Engineer: How does a small helical binder grip a site where exposed nonpolar side chains sit among charges of both signs? The target is a DUF4174 domain-containing protein from Gammaproteobacteria.

Target sequence: MNMIRHTALLLLGILVITTVEARTMNSLSDLQWQNRIILVGNPESKGEAIEALNRFRDGIEERDIAWFVVDEESVESNINGLTAALSESVRARLNEGQTEVILIGKDGGVKDRGRQLDMDHLFSLIDSMPMRIREMKQQKD

Starting 74-residue minibinder: DDEIEEDIEEDFEAFAYESQDSSSNFTNEEDFIIALEEYLKYLQNKYKGNPKVVKKIDKIFRRVIKKTYKKIFQ

This is the structural model for those sequences.
Amino acid sequence: MNMIRHTALLLLGILVITTVEARTMNSLSDLQWQNRIILVGNPESKGEAIEALNRFRDGIEERDIAWFVVDEESVESNINGLTAALSESVRARLNEGQTEVILIGKDGGVKDRGRQLDMDHLFSLIDSMPMRIREMKQQKD
Amino acid sequence: DDEIEEDIEEDFEAFAYESQDSSSNFTNEEDFIIALEEYLKYLQNKYKGNPKVVKKIDKIFRRVIKKTYKKIFQ
């Protein structure tokens, strides 16, 4: 008696649910409040920098770190869907041709500058920050 | 509900204190208030699914300003 109408309404409901898409990141400001940021500019070896970051993957995820490794040819990141706009935003924060490592807090402020990627140092610094201390306190329970 | 309000206030305070450590962030009171207002907007969007919390966020913001201003600008 009208089973076809009920089936059609169900199919329409399913189609509406499937239209939700993930956010696109077009600037470092889109990461503010959600991520800490590590910028690795012009490392002596891009492959070794990326390998080091991958070794610390669990600690990076725990601290909400988005990382970017940048040289003249490319920008690499742990962010899915890296856009040309986001890459340009990253380059704007770095000095051309200079080897540097920059830590940016969730508030968008620069927290550290150096020449070497030292993940133990960066984690120690992050773990001393008020927002990180608050996060760790919430995670224990 | 009330536990969420305390969590929001503590998160807001942690933001305020962490932001003062940036070498260029707070050259004056106006810049401090602007930074806190930007964080307020972030929190209002984050908690938009909880109308009771959204209504209280302005009160929390005013308390955090009063509490942190003395420590930062004394």

Analyst: It has to cover the nonpolar surface without burying unpaired charges. The binder's first helix lies across the target's P130, M131 and R134, reaching its D107 and K111, while both that helix and the second touch target W33. All structures and binding effects here are predictions, with no binder made or tested.

Engineer: That design is our first baseline. If A14G/Y39E were made, would you expect a stronger or weaker binder?

Analyst: Far weaker, by prediction. Binder A14, in the first helix, nestles against target P130, M131 and R134, and binder Y39, in the second, rests on target W33. The mutant has no reliable placement. Glycine may loosen the helix and glutamate may suit the tryptophan poorly, but their effects can't be separated.

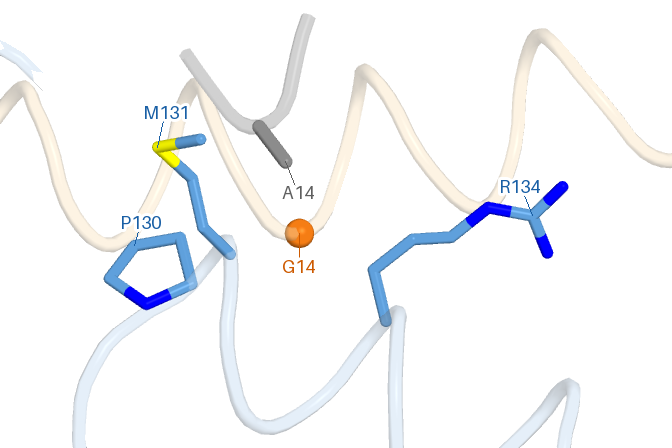
A14G laid onto the baseline's pose, with the old side chain gray, the new residue orange and target P130, M131 and R134 blue. These views use one predicted model apiece and draw its polar contacts as dashes; some don't hold up in repeat predictions, and the text doesn't count them.

Engineer: True or false: D11S would boost affinity for the target.

Analyst: False; predicted affinity goes down. D11, on the binder's first helix, forms a salt bridge with target R134, and with serine the binding arrangement becomes uncertain. A short, neutral hydroxyl probably can't replace that charge pairing.

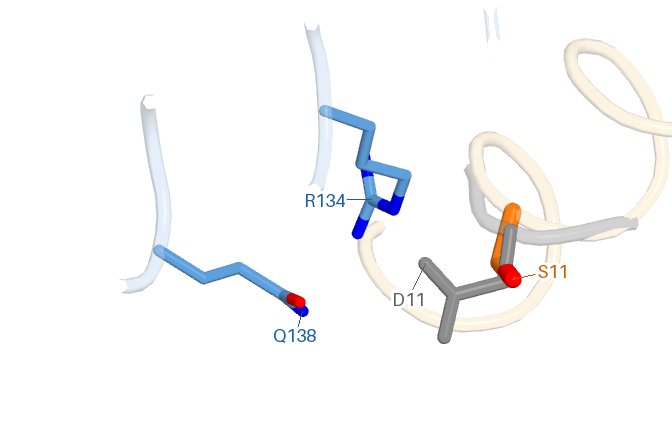
D11S beside target R134 and Q138.

Engineer: Can the F15L mutant out-bind the baseline?

Analyst: No, the predictions roughly tie, so F15 stays. This first-helix phenylalanine touches target W33, D107 and M131. Leucine keeps W33 and M131, while binder E38 gains a hydrogen bond to target Q32. A smaller hydrophobic side chain seems adequate here.

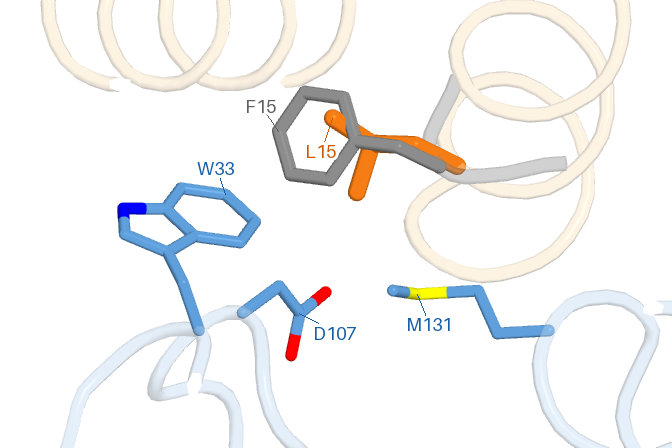
F15L with target W33, D107 and M131.

Engineer: Can you tell me whether E10W damages the interface?

Analyst: Yes, predicted binding suffers badly. Binder E10, in the first helix, lies along target R134 and pairs with its charge. With tryptophan, no dependable pose emerges. A bulky, rigid ring may fit poorly where a flexible side chain sits.

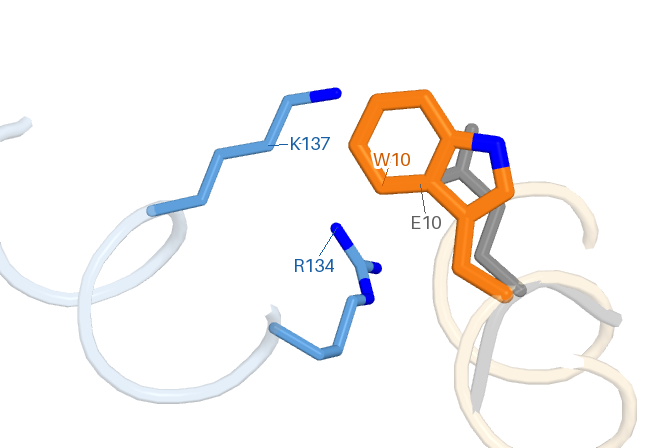
E10W laid onto the baseline's pose, near target R134 and K137.

Engineer: Assuming E10W/S22D were built, would it beat the baseline?

Analyst: Probably not; it is predicted to fall far short. Besides replacing the glutamate at target R134, it removes the binder's loop serine that hydrogen-bonds to target K111. Its placement is uncertain, and since E10W alone is already very costly, this says little about S22D.

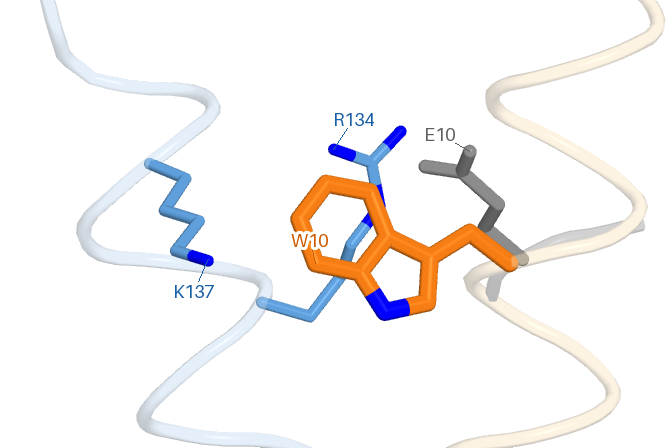
The E10W substitution of E10W/S22D, with target R134 and K137.

Engineer: Would you call E10K/Y39N a stronger or weaker binder?

Analyst: Weaker, as modelled. The original side chains contact target R134 and W33 respectively, and the mutant's pose is too doubtful to show what their replacements do. This pair alone can't tell us which substitution is responsible.

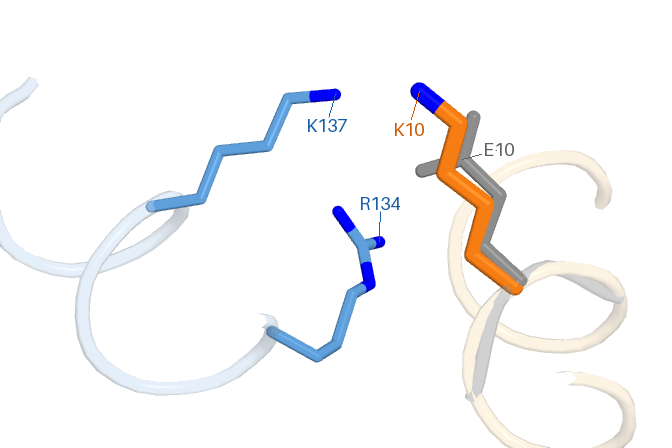
E10K laid onto the baseline's pose, beside target R134 and K137.

Engineer: True or false: A14R would raise affinity.

Analyst: False; computed affinity drops sharply, and no convincing pose remains. The binder's alanine sits close against target P130, M131 and R134. Arginine is probably too large for that space, and it would bring positive charge near R134.

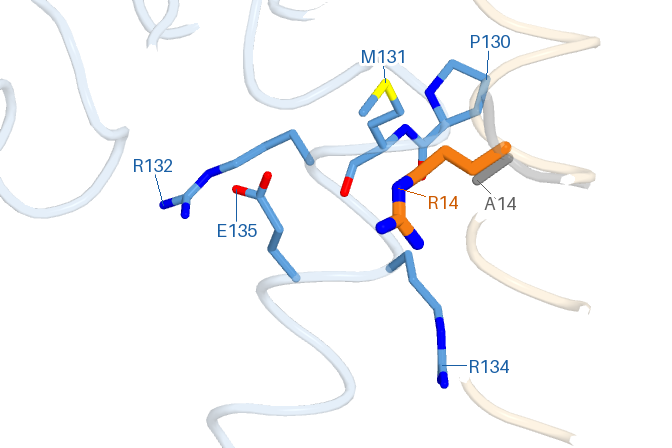
A14R laid onto the baseline's pose, among target P130, M131, R132, R134 and E135.

Engineer: Can A35K out-bind the baseline?

Analyst: Yes, it is predicted to. Alanine at this second-helix position makes no lasting contact, whereas lysine reaches target D107 and forms a salt bridge. Binder E38 also settles against target W33. The new charge pair plausibly explains the gain, especially as D107 otherwise lies near the binder's acidic E18. A35K joins the baseline.

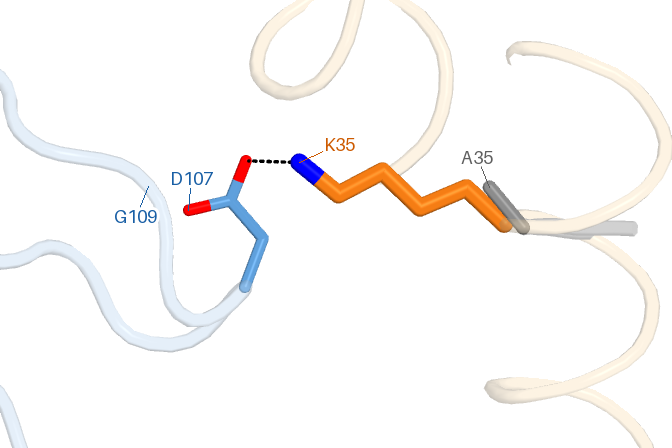
A35K with target D107 and G109.

Engineer: Would Y39R damage the interface?

Analyst: Yes, binding is expected to suffer. The binder's tyrosine lies against target W33, and with arginine the complex has no well-defined arrangement. This substitution comes alone, so it suggests that W33 prefers an aromatic neighbour here to a charged one.

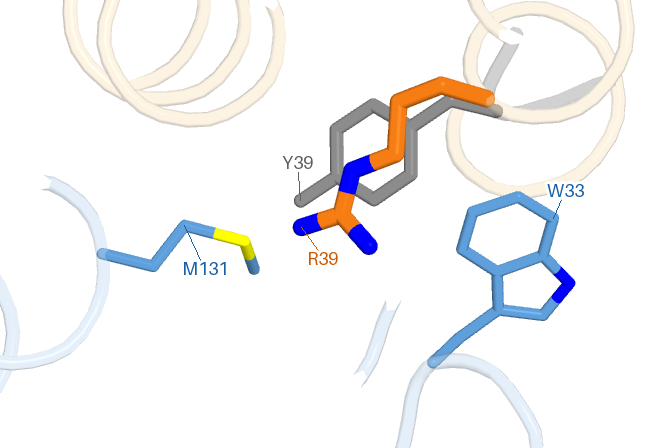
Y39R near target W33 and M131.

Engineer: Assuming D21Q/S23E were built, would it bind better than the baseline?

Analyst: Most likely, yes, and by a large predicted margin. Neither original residue holds a steady contact. Binder Q21, in the first helix, only grazes target V110, K111, M129 and P130. Binder E23, in the loop, rests on target V110, hydrogen-bonds to it backbone to backbone, and forms a salt bridge with target R113.

Nearby, binder S22 gains contact with target G109, while binder S19 loses its hydrogen bond to target D107. The contacts suggest that E23 anchors the loop, but neither substitution appears alone, so the credit belongs to the pair. Both enter the baseline.

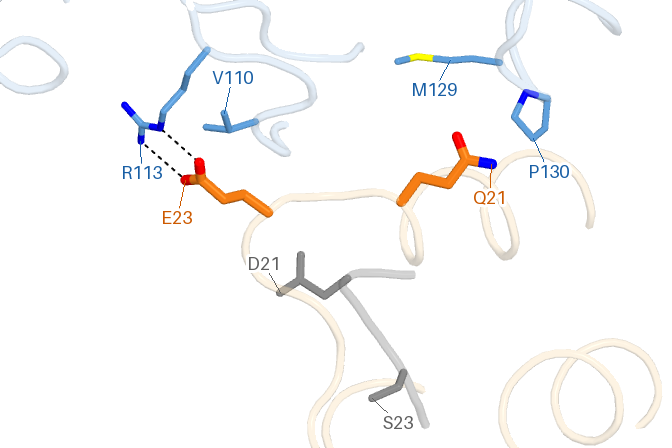
D21Q/S23E with target V110, R113, M129 and P130, the old binder laid onto the new pose.

Engineer: If E18D were made, would the binder be stronger or weaker?

Analyst: Neither; predicted binding is comparable, and E18 stays. Both acids hydrogen-bond with target K111 and the backbone of target M131, and both touch its P130 and M131. The shorter aspartate loses target M129 but adds a salt bridge to K111. Elsewhere, binder A14 gains contact with target R134, and binder S19 and K35 make new contacts with target D107. The gains and losses may cancel.

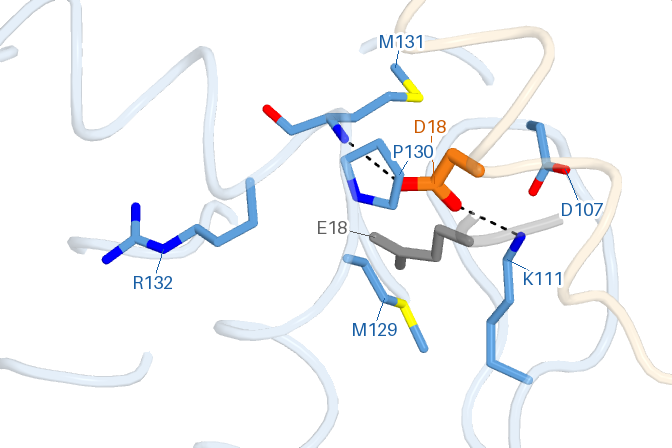
E18D among target D107, K111, M129, P130, M131 and R132.

Engineer: True or false: E10Q/Y39Q would boost affinity.

Analyst: False; modelled affinity falls steeply. Binder Q10 still lies on target R134, with a hydrogen bond replacing the salt bridge, and binder Q39 still touches target W33. These modest contact changes don't explain so large a drop. Losing the aromatic ring would fit the Y39R result, but either substitution could contribute.

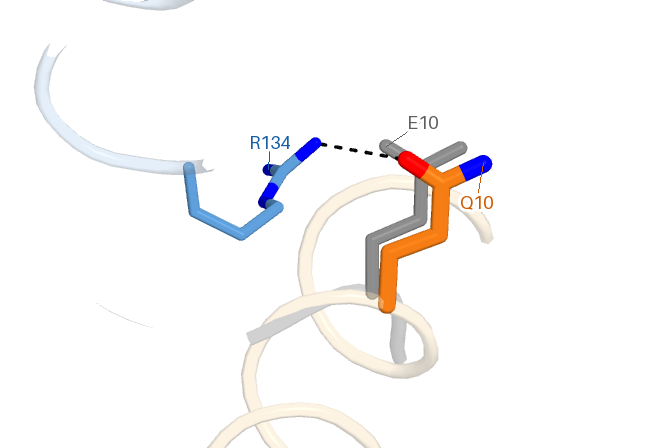
E10Q beside target R134.

Engineer: Can the S22K mutant bind more tightly than the baseline?

Analyst: No, it falls short in the predictions. Binder S22 touches target G109 and hydrogen-bonds to target K111, and lysine keeps neither contact. Its neighbour E23 also loses the backbone hydrogen bond to target V110 and its packing against target R113. A long, positive side chain near K111 probably shifts the loop.

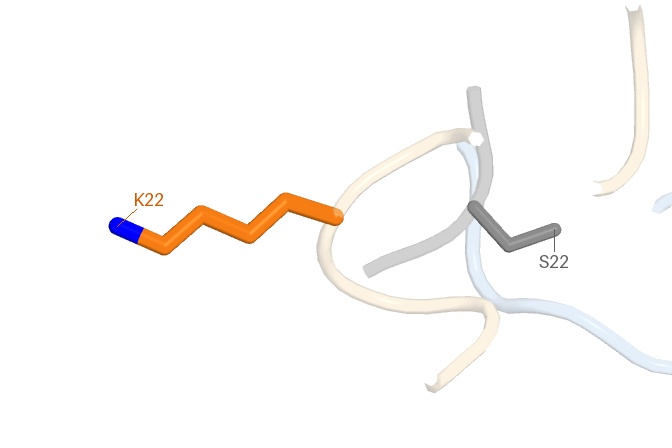
S22K, with the old binder laid onto the new pose.

Engineer: Could you tell me whether E10K by itself harms the interface?

Analyst: No, it is predicted to benefit binding, and it joins the baseline. Lysine still lies along target R134 but gives up the salt bridge, so the contacts don't explain the improvement. An acid is apparently unnecessary here. That casts suspicion on Y39N in the earlier E10K/Y39N mutant, although the baseline differs.

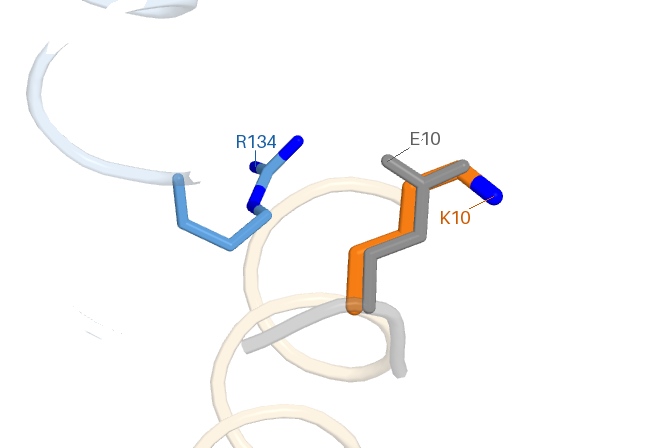
E10K next to target R134.

Engineer: Assuming E18D were built on this baseline, would it come out ahead?

Analyst: Probably not; they are computed to be about even. Aspartate again trades contact with target M129 for a salt bridge to target K111, and binder S19 and S22 gain hydrogen bonds to target D107. Extra polar contacts need not help, perhaps because they replace bonds to water. E18 stays.

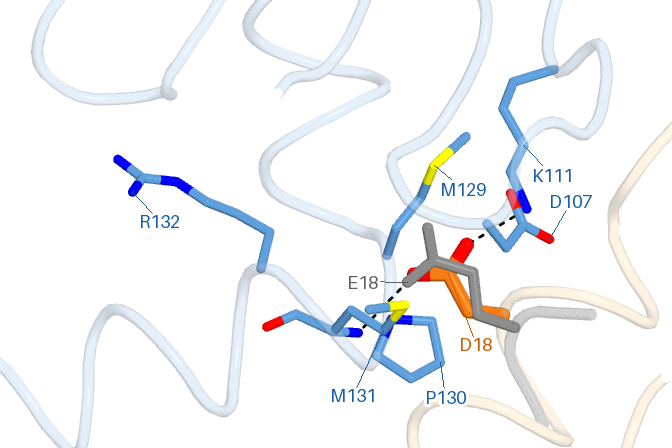
E18D with target D107, K111 and M129 through R132.

Engineer: With F12M/Y42F, would you expect a stronger or weaker binder?

Analyst: Weaker, according to the prediction. Binder position 12, in the first helix, has no persistent target contact with either side chain, and position 42, in the second, touches target W33 either way. The contacts leave the loss unexplained. Methionine might disturb the binder's own packing, or the tyrosine hydroxyl might matter.

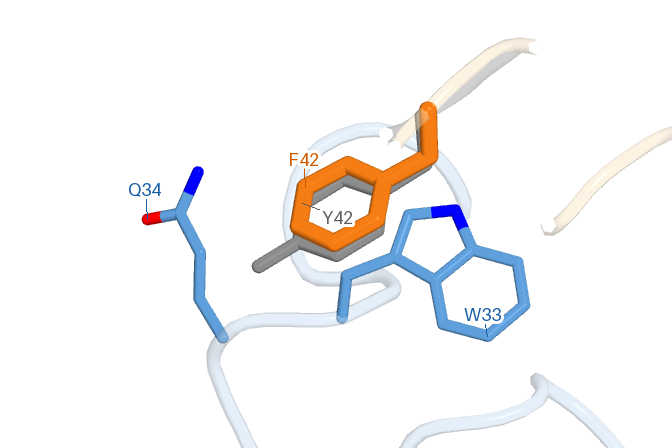
Y42F beside target W33 and Q34.

Engineer: Which design is best overall?

Analyst: The one carrying E10K/D21Q/S23E/A35K. It is predicted to bind far better than the starting design, with a confidently modelled interface.

Final sequence: DDEIEEDIEKDFEAFAYESQQSESNFTNEEDFIIKLEEYLKYLQNKYKGNPKVVKKIDKIFRRVIKKTYKKIFQ

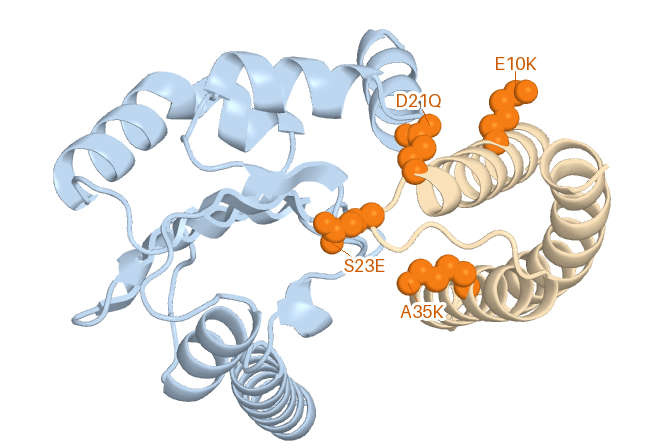
The final complex, with the target pale blue, the binder pale orange and the substituted side chains as orange spheres.

Engineer: What does this target want from a binder?

Analyst: The predictions favor a nonpolar centre with well-placed charges around it. On the binder, that means a small A14 against target P130 and M131, phenylalanine or leucine at 15 against target W33 and M131, and tyrosines at 39 and 42 on W33. Binder D7 and D11 pair with target R134, binder 18 accepts either acid, and binder 10 does best with lysine among the residues tried. Lysine is also favored at binder 35, though its salt bridge to target D107 is not a steady feature of the final model. Around the loop, the predictions favor binder S22 at target G109 and K111, and binder Q21 together with E23, which meets target V110 and R113.

They disfavor tryptophan at binder 10, arginine at 14 or 39, lysine at 22 and serine in place of the acid at 11. A14G, Y42F and F12M fare poorly in combinations, so their individual costs remain uncertain.